User: The target is the YjbR protein from Sphingomonadales.

Target sequence: MKDWAAVADYALSLPETEASTSYGQPAIKTRGKMFVSTGHVDGSFHVRSPHDEKAVLIATDPDSFWQTAHYETWPGLLVRYGTHDPERVACVIARAWWDQASARQRKAYGDRP

Starting minibinder: SLRAQVDAAIDEIEALGSDVTIEQSLEVLSRVLTNPAIARRGLEITKETLRERMRRHGGSRERRRRYFIIENVAHMIVRRHARAQ

In silico complex, binder last:
Amino acid sequence: MKDWAAVADYALSLPETEASTSYGQPAIKTRGKMFVSTGHVDGSFHVRSPHDEKAVLIATDPDSFWQTAHYETWPGLLVRYGTHDPERVACVIARAWWDQASARQRKAYGDRP
Amino acid sequence: SLRAQVDAAIDEIEALGSDVTIEQSLEVLSRVLTNPAIARRGLEITKETLRERMRRHGGSRERRRRYFIIENVAHMIVRRHARAQ
Repeated sequence: MKDWAAVADYALSLPETEASTSYGQPAIKTRGKMFVSTGHVDGSFHVRSPHDEKAVLIATDPDSFWQTAHYETWPGLLVRYGTHDPERVACVIARAWWDQASARQRKAYGDRP
Repeated sequence: SLRAQVDAAIDEIEALGSDVTIEQSLEVLSRVLTNPAIARRGLEITKETLRERMRRHGGSRERRRRYFIIENVAHMIVRRHARAQ
């Protein structure tokens, strides 16, 4: 994804999402729960990711996925803009949405992406 | 067939147990995903196969972890082949 506008457009295509803010940064939420936001680092955005999954993403594609020391204890992942595999990044965003979604939203959506 | 080879590779990785590493999975799956075209098709087959197995067997925490590793190792192999071209 090229920039925040592209990330936000994709995130807002997911069910029951809205543009908002989180810690003073533009964010996309589902039913008040943030799953993606602009990061505090130029050229990257922040997405929620479980610790075990983000470790795998960083290890298998460090060009796209990374974290700072701040995020080592939080379920958050930094993703660079303009990666070589925008479909993989879209899956990470959709997983973050699904993980924040209610049981009703998950049932209507189907399998976790 | 490629599908059969992917199935066998996933079986081999599952047989390594719940402590399977990215490195172990990479070694096994790289024997199957040997060039750019095979790797791209094999990635899609891997994703399909893992979803089917998850539906059939259920999603225990350890199965989800193993399958997440396998899928992302397949992505890594596709990336490695693409960079070598």

All structures here are predicted, and every change in binding is computed from them rather than measured.

Is the T49I variant a weaker or stronger partner for the target?

Advisor: Apparently neither, going by the prediction. Position 49, on the binder's third helix, makes no lasting target contact as threonine or isoleucine, which probably explains the indifference. The starting design remains the current lead.

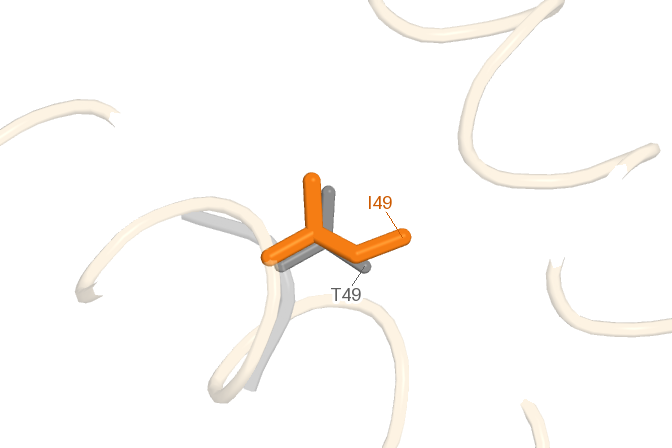
T49I, with the old side chain gray and the new one orange; target residues, blue in close-ups, are too distant to be drawn here. Only one of the repeated predictions is pictured each time, with dashes for its possible hydrogen bonds; a bond that most other predictions lack is treated as absent in the text.

User: Characterise the effect of I22M+R55L on binding.

Advisor: Very unfavourable: predicted binding suffers badly. On the binder's second helix, I22 rests against target V56 and T60, whereas methionine touches V56 and A59. On the third, R55 forms a salt bridge with target D111 that uncharged leucine cannot replace. The shifted packing, the lost charge pair or both could be responsible.

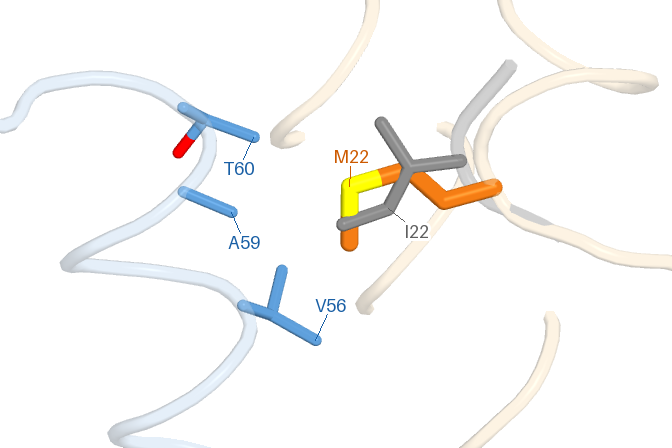
I22M beside target V56, A59 and T60.

User: Does the binder bind better with I22V+R83A?

Advisor: No, it is predicted to bind worse. The shorter valine keeps target T60 but no longer reaches V56, and alanine removes the salt bridge from R83, on the binder's fourth helix, to target D63. Binder R79 picks up contacts with target D61 and the T60 backbone, apparently too little to compensate.

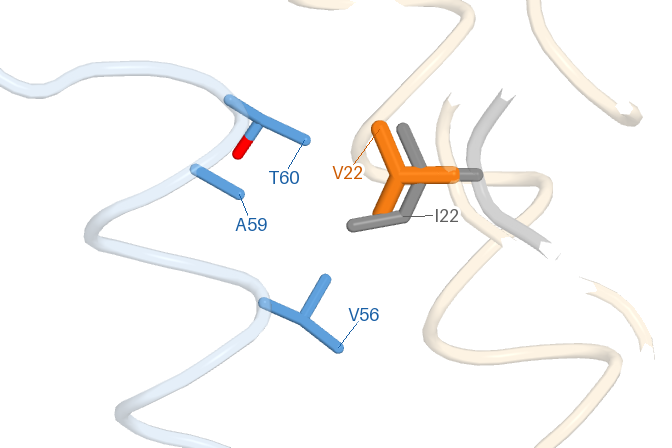
I22V with target V56, A59 and T60.

User: How does E71I+M76R bind compared with the current lead?

Advisor: Far more weakly, the model suggests. On the lead's fourth helix, E71 pairs with target R95 and M76 lies against target T60. The swaps remove a complementary charge and put a new charge at a packing site. The variant cannot be placed reliably on the target, so its contacts offer no explanation.

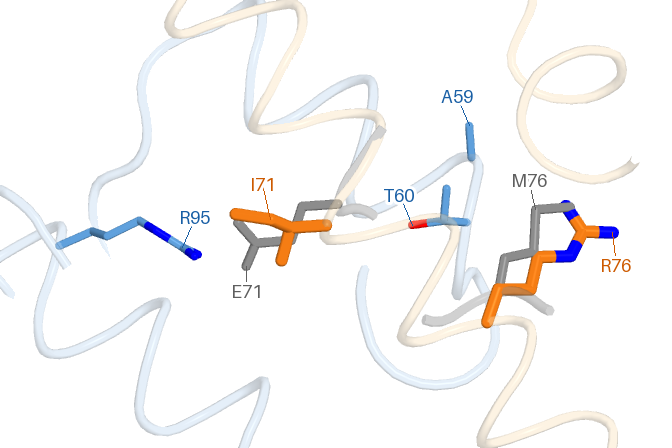
E71I+M76R with target A59, T60 and R95.

User: What is the net effect of F68K+N72Y?

Advisor: A large net loss in predicted binding. On the binder's fourth helix, F68 nestles against target E53, V56, L57 and R95, while N72 touches target V56 and T60 and hydrogen-bonds to R88. Lysine may suit that partly nonpolar patch poorly, and tyrosine may be too bulky, but no trustworthy bound structure emerges to check either idea.

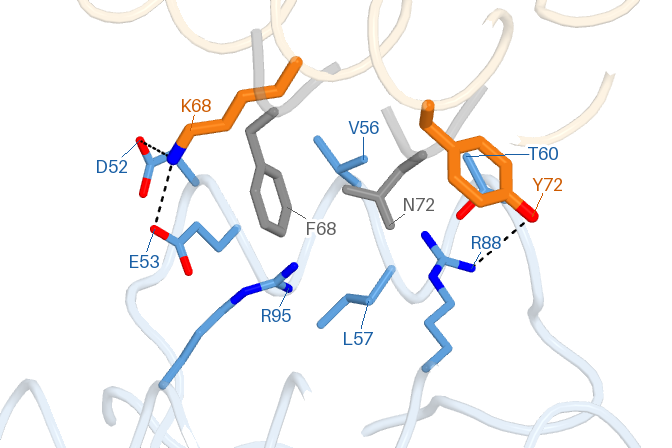
F68K+N72Y among target D52, E53, V56, L57, T60, R88 and R95.

User: Assess whether R55S+R83H helps or damages binding.

Advisor: It damages predicted binding severely. Binder S55 loses the salt bridge to target D111, and binder H83 only grazes target H84 instead of pairing with D63. Binder R79 gains a bridge to target D61, but that seems a poor exchange for arginines facing separate acidic sites.

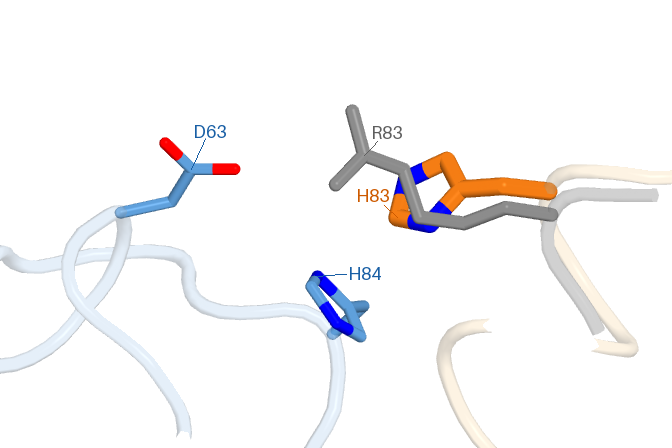
R83H with target D63 and H84.

User: Is the F68L variant a weaker or stronger partner?

Advisor: Much weaker, it appears from the model. Leucine keeps target E53 but loses V56, L57 and R95. Elsewhere, binder R40 pairs with target E87, while binder E44 and R64 approach like charges on target E87 and R112, respectively. This single swap suggests that hydrophobicity is not enough: the patch seems to need the reach and broad face of the ring.

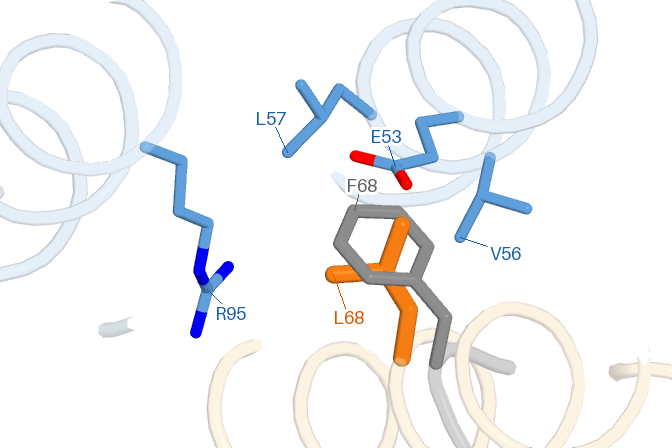
F68L with target E53, V56, L57 and R95.

User: How would you characterise the effect of H75D?

Advisor: Favourable: predicted binding improves. H75, on the binder's fourth helix, hydrogen-bonds to target D85 and leans on R88. Aspartate still leans on that arginine and adds a salt bridge to it, while binder R79 gains a bridge to target D61 and a hydrogen bond to the T60 backbone. These gains seem to outweigh placing an acid near target D85 and losing several contacts, including the bridges from binder R55 and E71. H75D becomes the current lead.

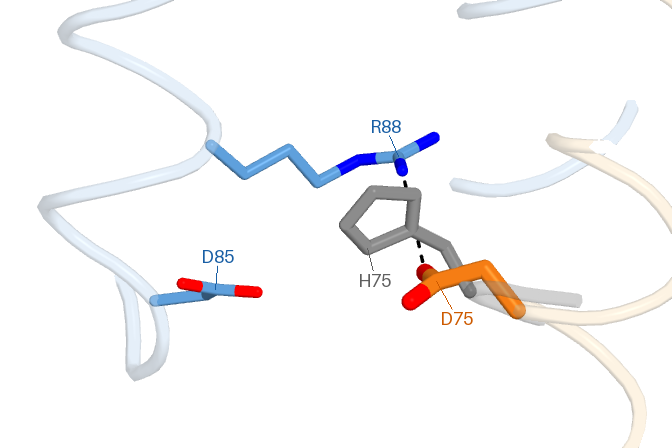
H75D with target D85 and R88.

User: Does this lead bind better with R65L?

Advisor: Yes, it is expected to. R65, on the binder's fourth helix, has no stable partner, whereas leucine settles against target D52. Binder F68 also regains target R95, although binder R64 comes near the like charge of target R112. Added packing plausibly explains the gain, since even an acidic residue offers carbon atoms to rest against. The current lead now carries R65L+H75D.

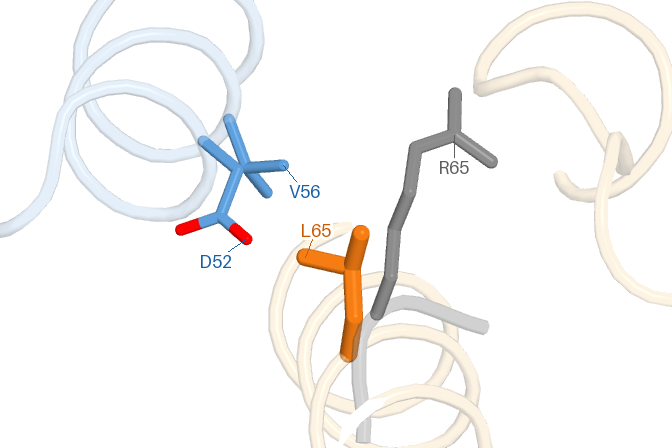
R65L with target D52 and V56.

User: Describe how F68G+N72D binds compared with the current lead.

Advisor: Far more weakly, by prediction. Glycine removes the ring covering target E53, V56, L57 and R95, and may loosen the helix. Aspartate puts a charge where the binder's neutral amide meets target V56, T60 and R88. The variant's placement is too uncertain to read new contacts, and the swaps' effects cannot be separated.

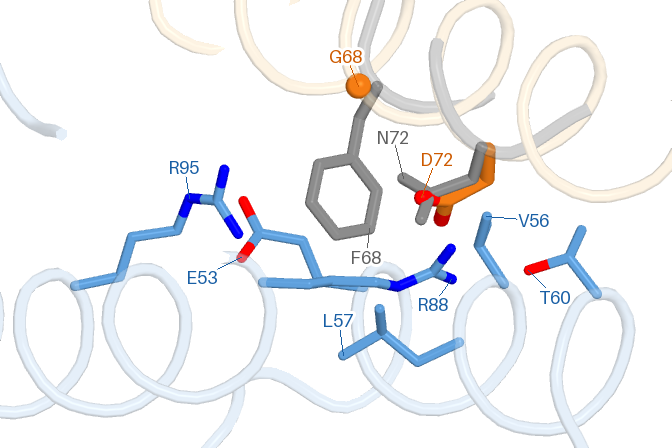
F68G+N72D laid onto the earlier design's pose, with target E53, V56, L57, T60, R88 and R95.

User: What is the net effect of giving the lead I45V?

Advisor: No net effect is predicted. Neither side chain at this third-helix position consistently touches the target, so trimming a carbon presumably leaves the interface alone. The lead keeps I45.

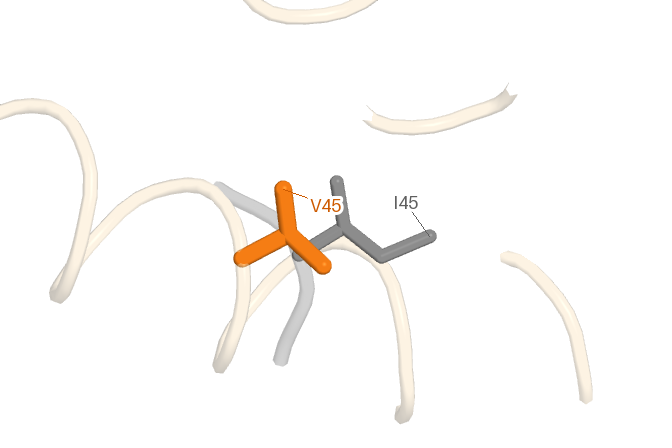
I45V, with no target residue near enough to draw.

User: Assess what M76R+R79P does to binding.

Advisor: Modelled binding suffers greatly. Binder R76 still touches target T60 and adds a hydrogen bond to the A59 backbone. Proline, however, gives up all of binder R79's contacts, including those with target T60, D61 and H84, and may distort the fourth helix. Binder D75 also loses its bridge to target R88. Proline is a plausible culprit, though this pair does not isolate it.

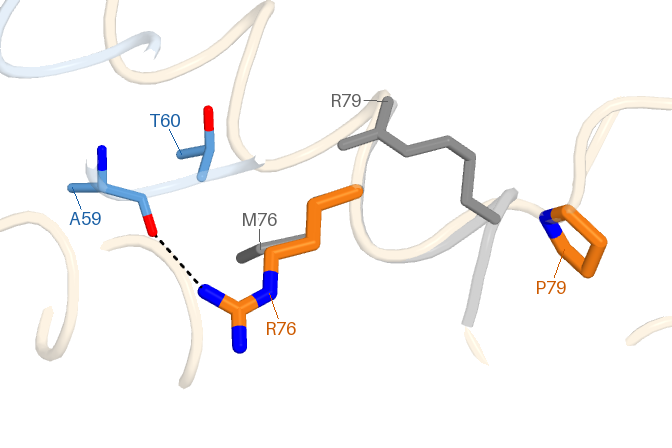
M76R+R79P with target A59 and T60, the old binder laid onto the new pose.

User: Does R79I make a weaker or stronger partner?

Advisor: A much weaker one, the prediction indicates. Isoleucine preserves packing against target D61 and H84, but cannot form the salt bridge to D61 or the hydrogen bond to the T60 backbone. Binder E71 recovers its bridge to target R95 without rescuing the variant. Arginine's charged, hydrogen-bonding tip therefore seems to matter here.

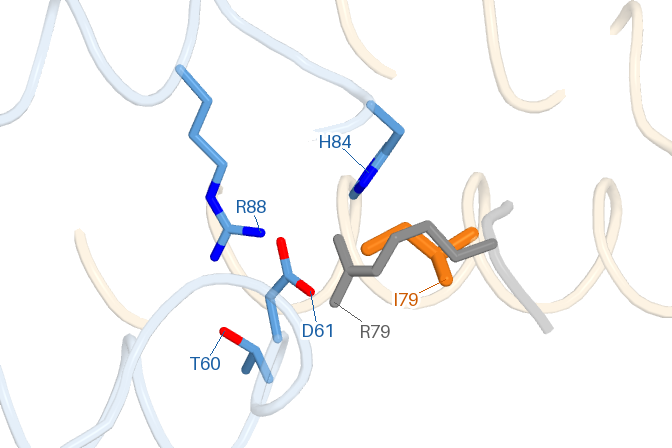
R79I with target T60, D61, H84 and R88.

User: Characterise the effect of N72W.

Advisor: Strongly unfavourable for computed binding. Tryptophan reaches target L57, T60, F65 and R88 and hydrogen-bonds to T60, but sacrifices asparagine's hydrogen bond to R88. Binder I22 loses target T60, and binder R79 loses its backbone hydrogen bond and its packing against target D61. The large ring may win its contacts at its neighbours' expense.

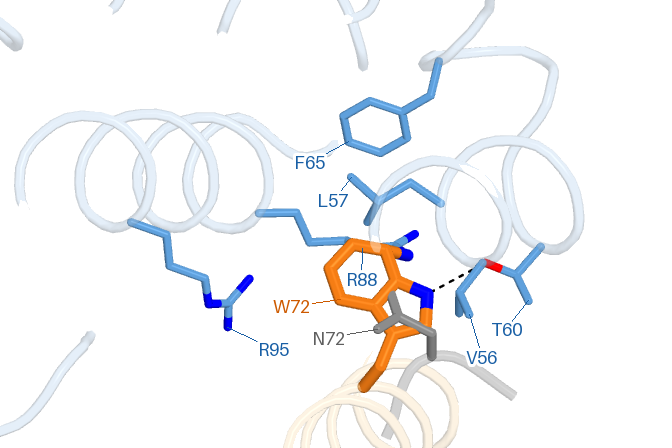
N72W among target V56, L57, T60, F65, R88 and R95.

User: Is binding better with I22V+F68A?

Advisor: No, it is predicted to be far worse. Valine shortens a side chain that touches target T60, and alanine leaves only a methyl group where the ring spans target E53, V56, L57 and R95. The model finds no dependable arrangement for the complex. The loss agrees with F68L, although I22V may contribute.

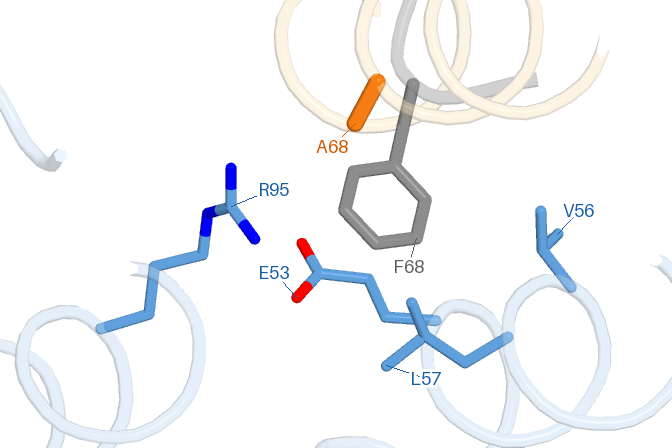
F68A laid onto the earlier design's pose, with target E53, V56, L57 and R95.

User: How does E44R+D75F bind compared with the current lead?

Advisor: More tightly, according to the model. Binder F75 gives up the salt bridge to target R88 and lies against E87 and R88, whose long side chains can support a ring. It also removes an acid from near target D61 and D85. Position 44, on the binder's third helix, has no persistent contact before or after, though its charge reversal could act at a distance. Binder K47 now pairs with target E87 and binder R51 touches target D111, while binder N72 and R79 lose some contacts. Neither swap can take sole credit, and both join R65L in the current lead.

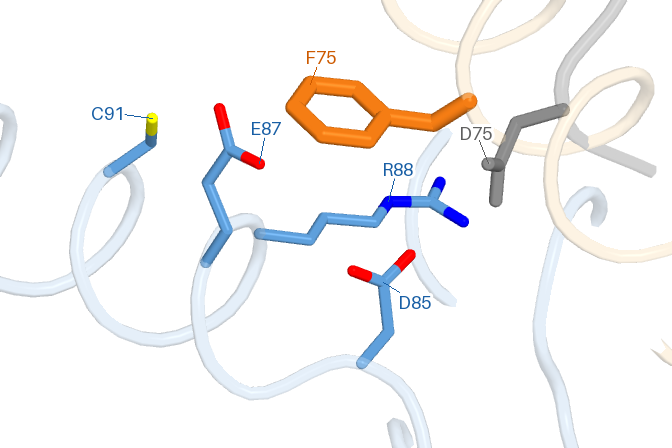
D75F with target D85, E87, R88 and C91.

User: What is the net effect of L65Q+F75H?

Advisor: A large net loss in expected binding. Glutamine stays against target D52 and hydrogen-bonds to its backbone, while histidine keeps target R88 and trades E87 packing for a hydrogen bond to D85. Binder K47 loses its bridge to target E87, and binder R51 its bond to the target's R112 backbone. The new hydrogen bonds may not repay the cost of stripping water from these polar groups.

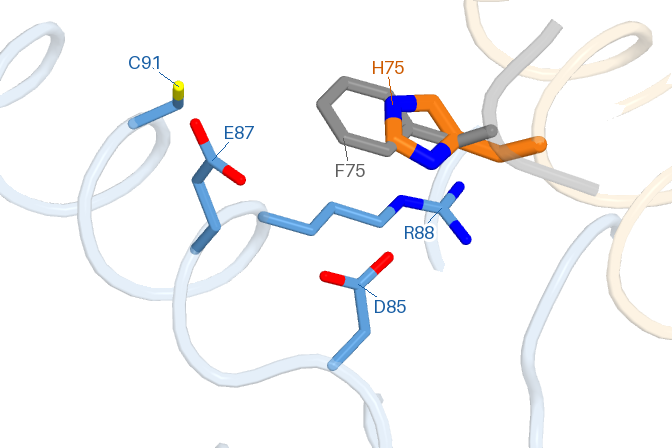
F75H with target D85, E87, R88 and C91.

User: Assess whether N72F damages or improves binding.

Advisor: It does heavy damage to predicted binding. The lead's N72 touches and hydrogen-bonds to target R88, a bond phenylalanine cannot make. No reliable complex is available to inspect, but together with N72W this suggests that the position suits a small polar side chain better than a ring.

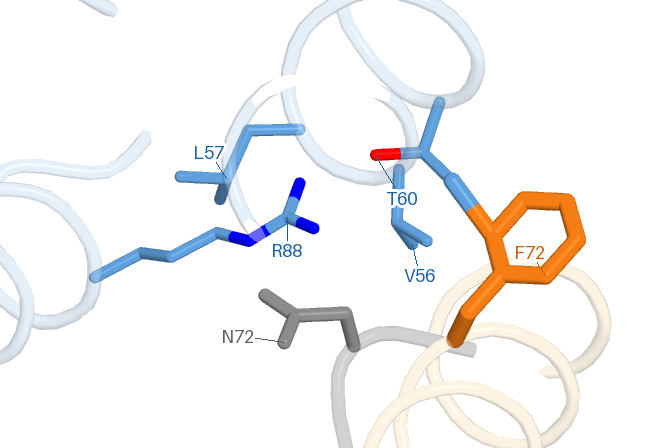
N72F with target V56, L57, T60 and R88.

User: Is the R61Y variant a weaker or stronger partner?

Advisor: Apparently neither, as modelled. R61, on the binder's fourth helix, forms a salt bridge with target D52. Tyrosine substitutes a hydrogen bond and packing with the same residue, while binder R64 slips off target R112. The exchange seems roughly even, and the lead keeps R61.

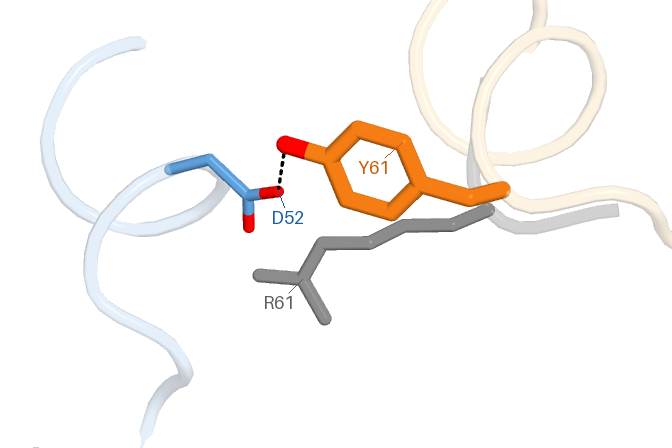
R61Y with target D52.

User: Which design is best overall?

Advisor: The one carrying E44R+R65L+H75F relative to the start. It is predicted to bind far better than the starting design, with a confidently modelled interface.

Final sequence: SLRAQVDAAIDEIEALGSDVTIEQSLEVLSRVLTNPAIARRGLRITKETLRERMRRHGGSRERRLRYFIIENVAFMIVRRHARAQ

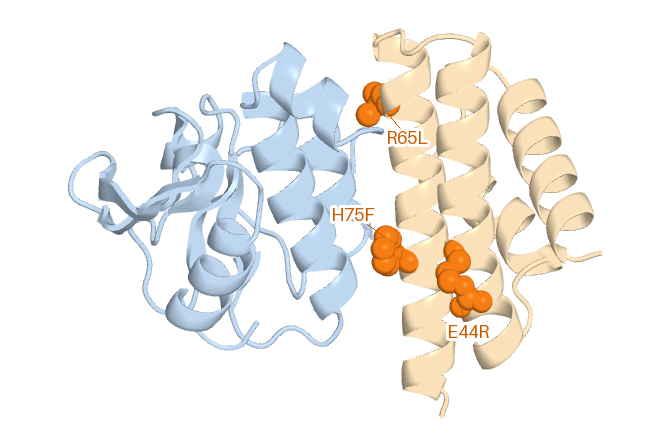
The whole final complex, with the target pale blue, the binder pale orange and side chains that differ from the start as orange spheres.

User: What does this target want from a binder?

Advisor: The predictions favour an interface built on the binder's fourth helix. Single swaps support an aromatic ring at 68 against target E53, V56, L57 and R95, a compact amide at 72 bonding to target R88, and arginine at 79 beside target D61 and D63. Leucine at 65 helps, apparently by resting on target D52. At 75, facing target R88, aspartate beats histidine, and phenylalanine does better still in company with E44R.

Around that core, the favoured design sets binder I22 and M76 against target T60 and matches charges: binder R40 and K47 with target E87, binder R55 with target D111, and binder E71 with target R95. Their individual worth is not isolated. Binder position 61 accepts arginine or tyrosine, and the swaps at 45 and 49 change little.

The predictions argue against shrinking binder F68, putting a bulky ring at 72 or removing the charged tip at 79. Paired swaps also caution against stripping outer salt bridges or making 65 and 75 polar together. A new contact is worth judging by what its neighbours lose as well as by what it adds.